Target, Mini-ribonuclease 3 from Fusobacteriaceae: MVSINLKETNGLVLAYLGDSVWETYVREYFVLKGFNLRNLNNNVVKHVNAKAQSEILKKILPEVDEKYLQIINKAKNGNIKSFPQTCTVMEYREATGFEAYIAALYIDGEIEKIKGIIKNNIG

Starting binder, a nanobody of 122 residues: EVQLVESGGGLVQPGGSLRLSCAASGFPISGFSNGWFRQAPGQEREFVALILRLIGLTDYEDSAKGRFTISRDNAKNTVYLQMNSLKPEDTGVYFCAAARVSLGSGPEILYWGQGTQVTVSS

Folding the sequences together gives this model.
Amino acid sequence: MVSINLKETNGLVLAYLGDSVWETYVREYFVLKGFNLRNLNNNVVKHVNAKAQSEILKKILPEVDEKYLQIINKAKNGNIKSFPQTCTVMEYREATGFEAYIAALYIDGEIEKIKGIIKNNIG
Amino acid sequence: EVQLVESGGGLVQPGGSLRLSCAASGFPISGFSNGWFRQAPGQEREFVALILRLIGLTDYEDSAKGRFTISRDNAKNTVYLQMNSLKPEDTGVYFCAAARVSLGSGPEILYWGQGTQVTVSS
């Protein structure tokens, strides 16, 4: 288990970790569904892009505890230098918040919450 | 040496039950997400069930929902597939899989077992 102090960690640093955590689970899910490489990549990209993560965040936000809401908001308000042309700046900020949330849940060992997010939004 | 070995297959009548086991050696099963696949003669290998590492999320192909249960015992380094209410359509060679995608850009690992035959017939 990774031991990281959530209060002292920059929101964009948390999002950096969360990006990898989220993509790892999404990739393993579709590998074990038996997809060939092309279909694997297409399905993974559909769930890890900023637009998709923004939509997931909007859906789950009412269920997020106040502790994590603060983490999400801190990450959303971080300094960005550039973002993909395929999303709006707000979608990118929301995706960053989502990734910070995933990282925070992972660090805190909130396994059932991560499971619920995947179950309701992947597949 | 890395190995996945399936067992527990056999001949069973429709409506019967089987429990498949997949014993891992050479690596800890807890570090991998796991799956079961089925292959009938002349057909492609088809997804049956999966379980994601750490979080334990499971998913099943449509016809297996409510009948099959994937589980694992990390202490025994073994993955299970409990198959109930078996139908002739479930006949095939069942393969265990173990998958791991490293955080970041590390290598993707996919191990396969050699399979165990399940035959559902009157």

The site is mostly helical and spans two stretches of the target, S20 to G34 and Y106 to K119. It mixes hydrophobic side chains, such as Y25, Y29, V31, L32 and I111, with the charged R27, E28 and K33. The starting nanobody meets it with all three CDR loops and with framework residues F37 and F47.

Numbering is sequential along each chain and follows no antibody scheme. All structures and binding effects described here are computed, and none has been measured.

## Mutant 1: position 54

Changing L to H at position 54 of the binder would probably leave binding about where it is. This CDR2 leucine rests against target Y106, whereas the histidine only grazes target Y25 and I111. The contact with Y106 therefore seems to contribute little, and the starting design is kept.

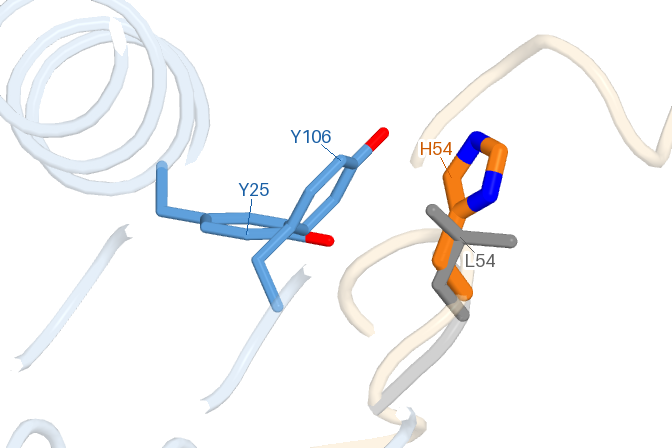
L to H at binder position 54 near target Y25 and Y106, with the old side chain in gray, the new one in orange and target residues in blue. Each close-up shows one of several predicted models, with close polar atoms joined by dashes; the text counts only contacts that most of the models share.

## Mutant 2: position 33

Built from the starting design, the mutant with S to P at position 33 is predicted to be a far weaker binder. The CDR1 serine lies against target E28 and forms a hydrogen bond with it. Proline has no hydroxyl and restricts the backbone, either of which could matter, but the mutant cannot be placed reliably on the target.

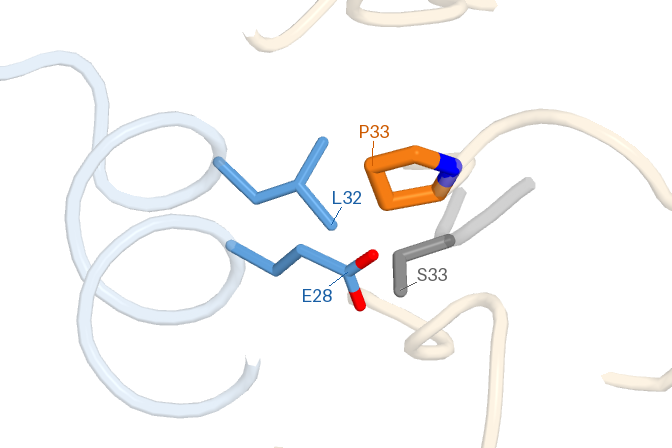
S to P at binder position 33, beside target E28 and L32.

## Mutant 3: positions 54, 55 and 103

Together, L to F at position 54, I to V at position 55 and L to I at position 103 are likely neutral for binding. Binder F54 gives up target Y106, while V55 keeps target Y25, I111 and I114 and adds K115 and I118. In CDR3, I103 retains target S20 but loses V21 and T24, and elsewhere binder R53 stops packing against target E28. The gains and losses may cancel, and none of these changes is kept.

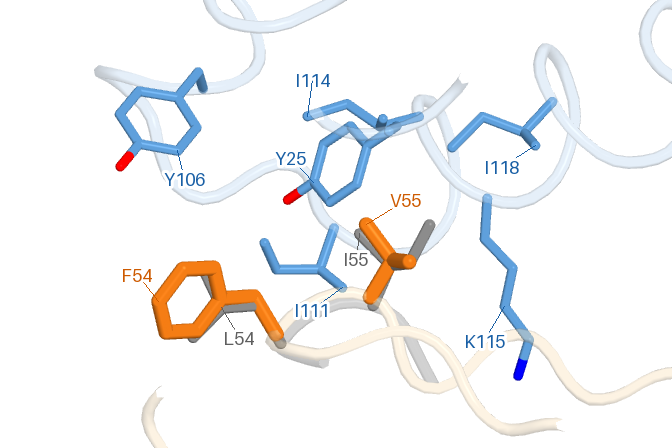
I to V at binder position 55 and L to F at position 54, among target Y25, Y106, I111, I114, K115 and I118.

## Mutant 4: position 108

Computed against the starting design, E to L at position 108 comes out positive for binding. The CDR3 glutamate forms a salt bridge with target R27; the leucine instead settles against target V31, which binder L110 also touches. Meanwhile, binder L52 gains contact with target Y25, and binder R53 loses its packing against target E28.

An exposed salt bridge competes with water, so covering more hydrophobic surface may be the better trade here. This mutant becomes the best design so far, and L108 is carried forward.

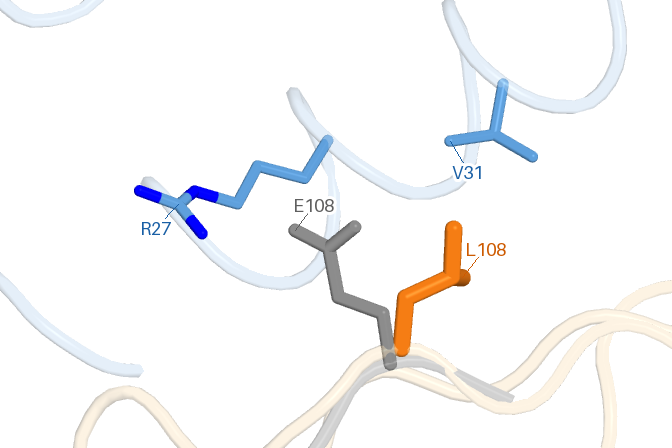
E to L at binder position 108, with target R27 and V31.

## Mutant 5: position 50

If L to V at position 50 were introduced, binding would probably be severely compromised. This CDR2 leucine sits against target Y29, L32 and K33, alongside the binder's framework phenylalanines. Valine is shorter and may fail to fill that space, although the mutant yields no dependable model of the complex. L50 stays.

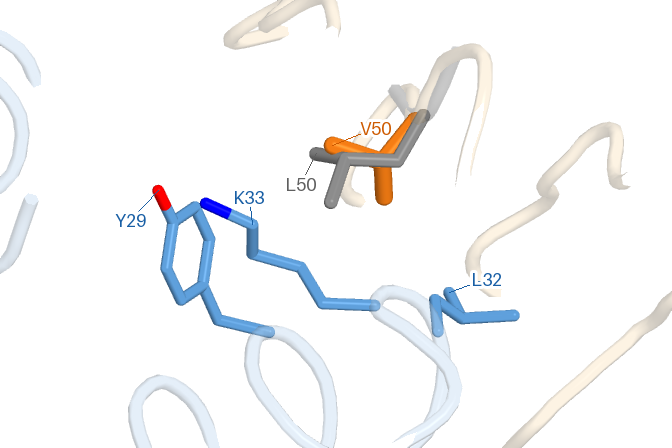
L to V at binder position 50, facing target Y29, L32 and K33.

## Mutant 6: position 55

Made from the best design so far, the mutant with I to T at position 55 is expected to be the weaker binder. Threonine still reaches target I111, I114 and K115 but loses Y25. That tyrosine also loses its contact with binder L52 and its backbone hydrogen bond with binder R53, though binder L54 now leans on it. A hydroxyl probably suits this largely hydrophobic patch poorly, and the change is dropped.

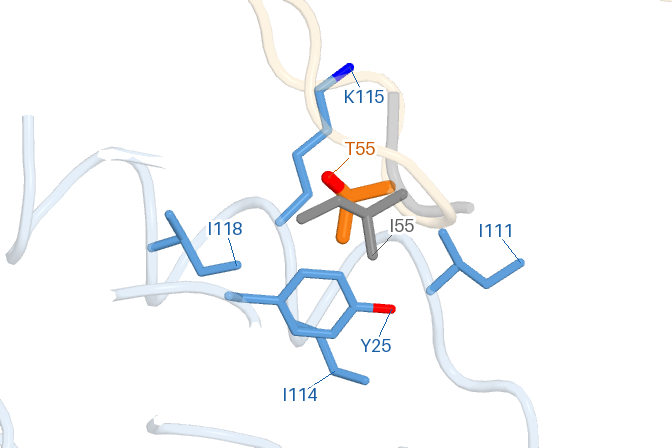
I to T at binder position 55, among target Y25, I111, I114, K115 and I118.

## Mutant 7: position 101

Relative to the best design so far, V to L at position 101 is likely detrimental to binding. The CDR3 valine fits against target R27 and E28 and makes a backbone hydrogen bond to E28. Leucine keeps that bond and the R27 contact, but no longer packs against E28.

Binder L103 also loses target V21, binder L110 loses target V31, and binder R53 loses its backbone bond to target Y25. The longer side chain appears to disturb the surrounding fit, and valine is retained.

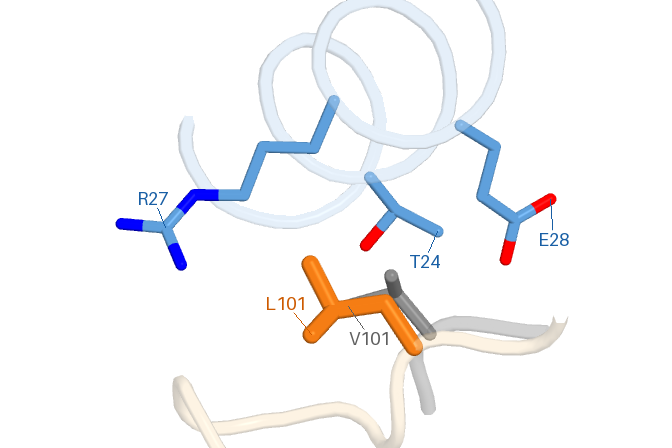
V to L at binder position 101, near target T24, R27 and E28.

## Mutant 8: position 50

The computed outcome of L to Y at position 50 is strongly negative for binding. No reliable arrangement emerges to show what becomes of the leucine's contacts with target Y29, L32 and K33. Since the smaller valine and the larger tyrosine both fare badly, this spot seems to need something close to leucine's size and shape.

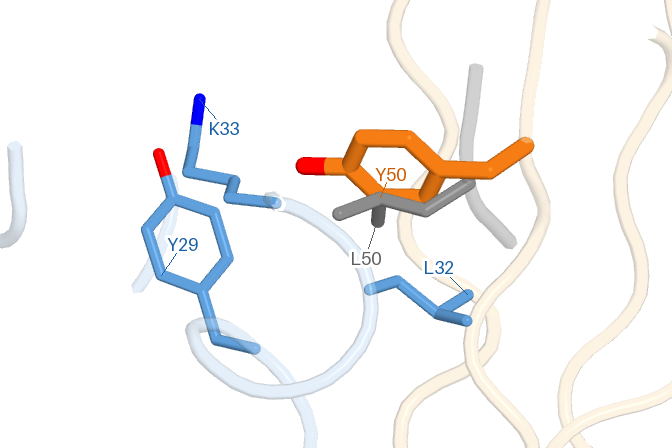
L to Y at binder position 50, facing target Y29, L32 and K33.

## Mutant 9: position 101

With V to Y at position 101, binding would probably be greatly impaired. The valine's place against target R27 and E28 may be too tight for an aromatic ring, which would agree with the milder predicted loss for leucine. This remains an inference, because how the mutant sits on the target is uncertain.

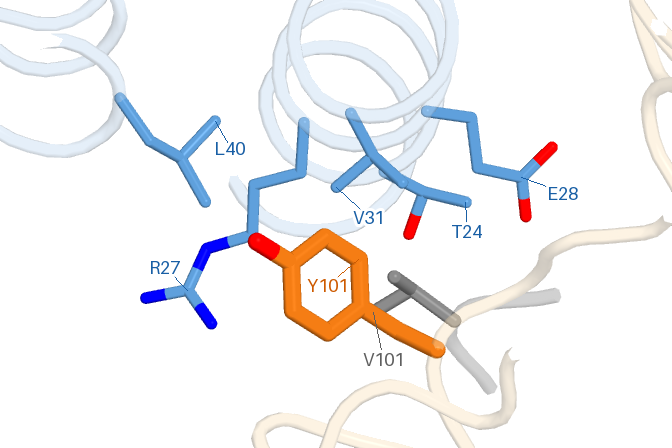
V to Y at binder position 101, laid onto the earlier design's pose, with target T24, R27, E28, V31 and L40.

## Mutant 10: position 33

The mutant with S to T at position 33 is predicted to bind much more weakly than the best design so far. Threonine keeps a hydroxyl that could in principle bond to target E28 as serine's does, yet no trustworthy complex results. Taken with the proline mutant, this suggests that the position has little room for extra bulk near the backbone.

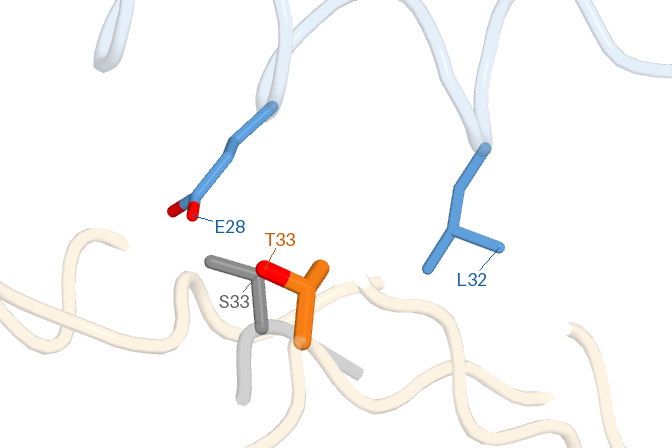
S to T at binder position 33, beside target E28 and L32.

## Mutant 11: positions 55, 100 and 101

Combining I to T at position 55, R to H at position 100 and V to T at position 101 is likely very harmful to binding. Binder I55 and V101 both pack against the target, while R100 only brushes target E28. The new contacts cannot be assigned with confidence. T55 is already unfavorable alone, and another hydroxyl at position 101 may add to the cost, but that effect cannot be separated from H100's.

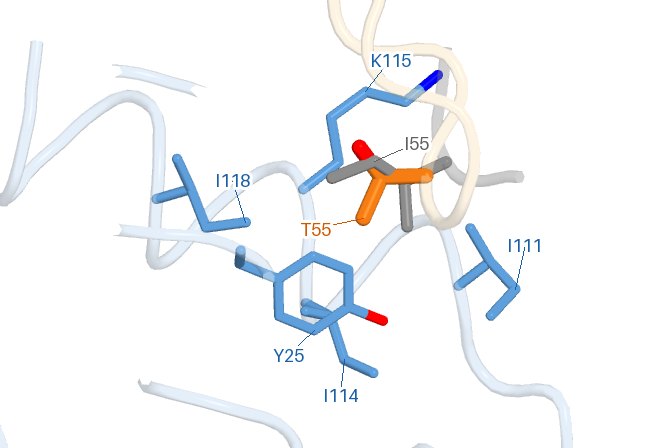
I to T at binder position 55, one of this mutant's changes, with target Y25, I111, I114, K115 and I118.

## Mutant 12: position 109

Computed against the best design so far, I to T at position 109 is positive for binding. Neither side chain at this CDR3 position touches the target consistently, so the contacts do not explain the gain. T109 joins L108 in the best design so far.

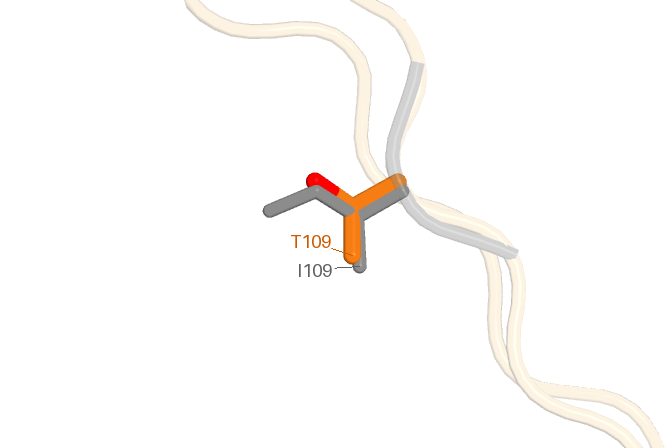
I to T at binder position 109, with no target residue close enough to be drawn.

## Mutant 13: positions 35, 102 and 105

If G to Y at position 35, S to D at position 102 and S to Y at position 105 were made together, binding would probably suffer badly. The original residues only skim target L32, T24 and S20, respectively, and the mutant finds no convincing placement. The rings may crowd the interface, or the aspartate may be repelled by nearby acidic target residues, but no single change can be blamed.

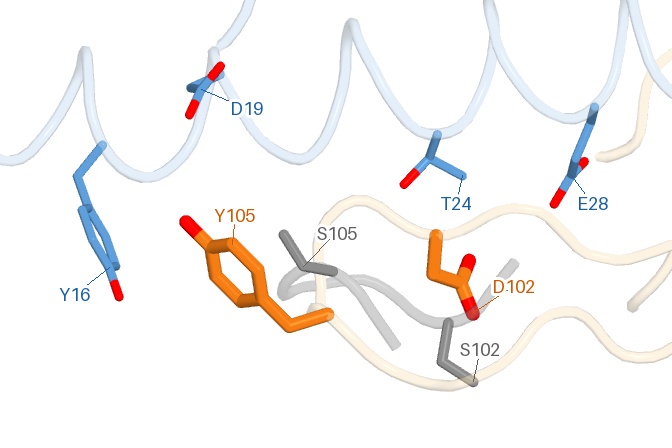
S to Y at binder position 105 and S to D at position 102, laid onto the earlier design's pose, with target Y16, D19, T24 and E28.

## Mutant 14: positions 34, 35 and 52

The mutant carrying N to S at position 34, G to R at position 35 and L to Y at position 52 is expected to bind far more weakly than the best design so far. Binder N34 and G35 lie just within reach of target L32, while binder L52 nestles against target Y25, E28 and Y29. Added bulk at position 35 or 52 is a plausible cause, though the modelled complex is too uncertain to tell.

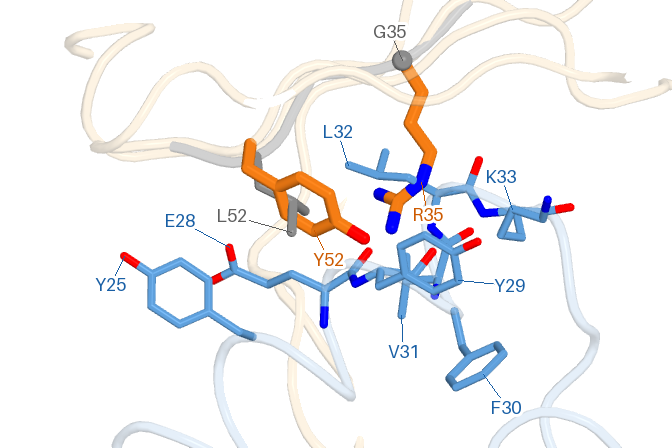
L to Y at binder position 52 and G to R at position 35, laid onto the earlier design's pose, with target Y25 and E28 through K33.

## Mutant 15: position 35

On its own, G to I at position 35 is likely highly detrimental to binding. Glycine makes only glancing contact with target L32, and with isoleucine the binder has no well-defined position on the target. There may be no room for a large side chain, or the backbone may need glycine's flexibility. Either would also fit the combinations that put tyrosine or arginine here.

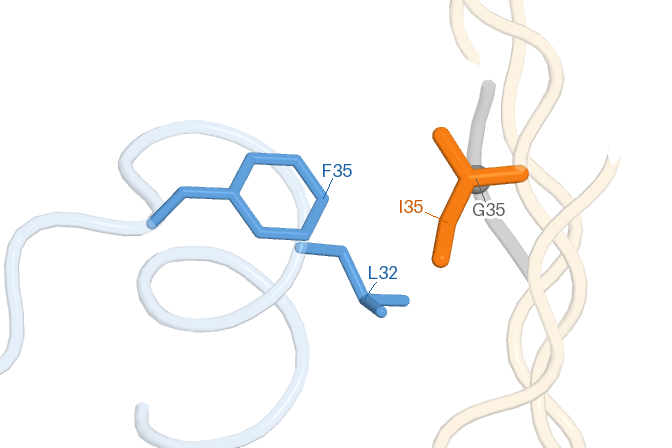
G to I at binder position 35, near target L32 and F35.

## Mutant 16: positions 52, 54 and 103

For L to D at position 52, L to W at position 54 and L to S at position 103 together, the computed effect on binding is sharply negative. Beforehand, binder L52 covers target Y25, E28 and Y29, binder L103 meets target V21 and T24, and binder L54 makes only light contacts. The mutant's own contacts are unresolved. Lost hydrophobic packing and a negative charge beside target E28 are possible causes, and the best design so far is unchanged.

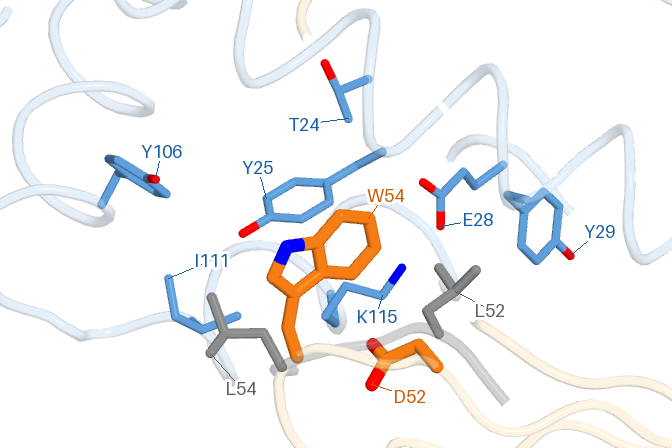
L to W at binder position 54 and L to D at position 52, with target T24, Y25, E28, Y29, Y106, I111 and K115.

## Mutant 17: positions 55, 103 and 106

If I to V at position 55, L to F at position 103 and G to I at position 106 were made together, binding would probably improve. Binder V55 preserves the contacts with target Y25, I111, I114 and K115. Binder F103 keeps target T24 and trades V21 for S20 and E23. Binder G106 lightly touches target R27, whereas I106 has no lasting contact.

Elsewhere, binder L52 gains target I118 and binder V101 gains target T24, while binder G104 loses a backbone hydrogen bond to target S20. The phenyl ring may cover the helix better, but no mutant isolates its effect. All three changes are kept.

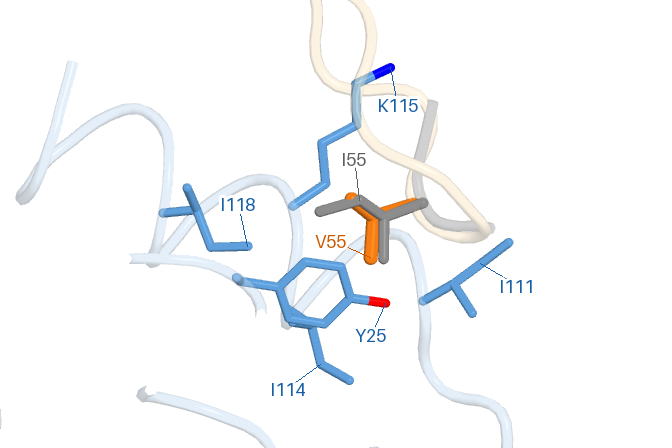
I to V at binder position 55, among target Y25, I111, I114, K115 and I118.

## The best design and what the predictions favor

Mutant 17 is the best design overall: EVQLVESGGGLVQPGGSLRLSCAASGFPISGFSNGWFRQAPGQEREFVALILRLVGLTDYEDSAKGRFTISRDNAKNTVYLQMNSLKPEDTGVYFCAAARVSFGSIPLTLYWGQGTQVTVSS

It differs from the start by V55, F103, I106, L108 and T109. It is predicted to bind far better than the starting design, with moderate confidence in the modelled interface.

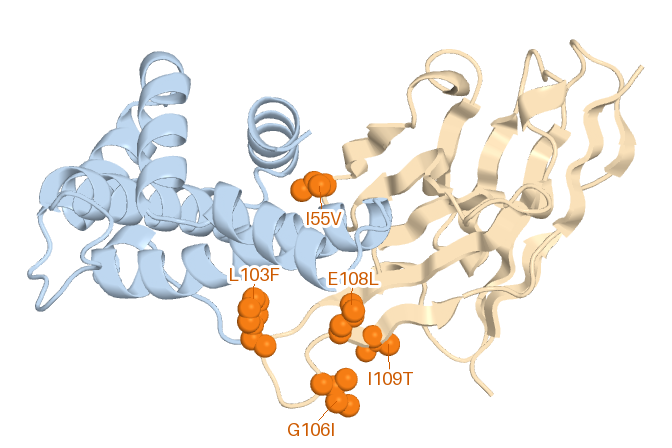
The whole final complex, with the target in pale blue, the binder in pale orange and the side chains that differ from the start as orange spheres.

The predictions favor a closely fitted hydrophobic surface with a few polar anchors. Binder F37, F47, L50 and A99 surround target L32, and binder L52 spans target Y25, E28, Y29 and I118. Target E28 takes a hydrogen bond from binder S33, a salt bridge from R53 and a backbone hydrogen bond from V101, while binder D59 bonds to target Y29 and K33. Of these binder residues, F37, F47, R53, D59 and A99 are never varied, so their roles rest on modelled contacts alone.

At the center, the favored binder residues are serine at 33, glycine at 35, leucine at 50 and valine at 101. Position 55 suits valine or isoleucine, and position 108 does better with leucine against target V31 than with glutamate paired to target R27. Position 54 is more tolerant. Phenylalanine at 103 and isoleucine at 106 are supported only as part of a combination, and threonine at 109 helps without a steady contact.

The predictions argue against extra bulk at binder positions 33, 35 and 101, a smaller or larger side chain at 50, and a polar one at 55. Less directly, they also argue against an acidic or aromatic residue at 52.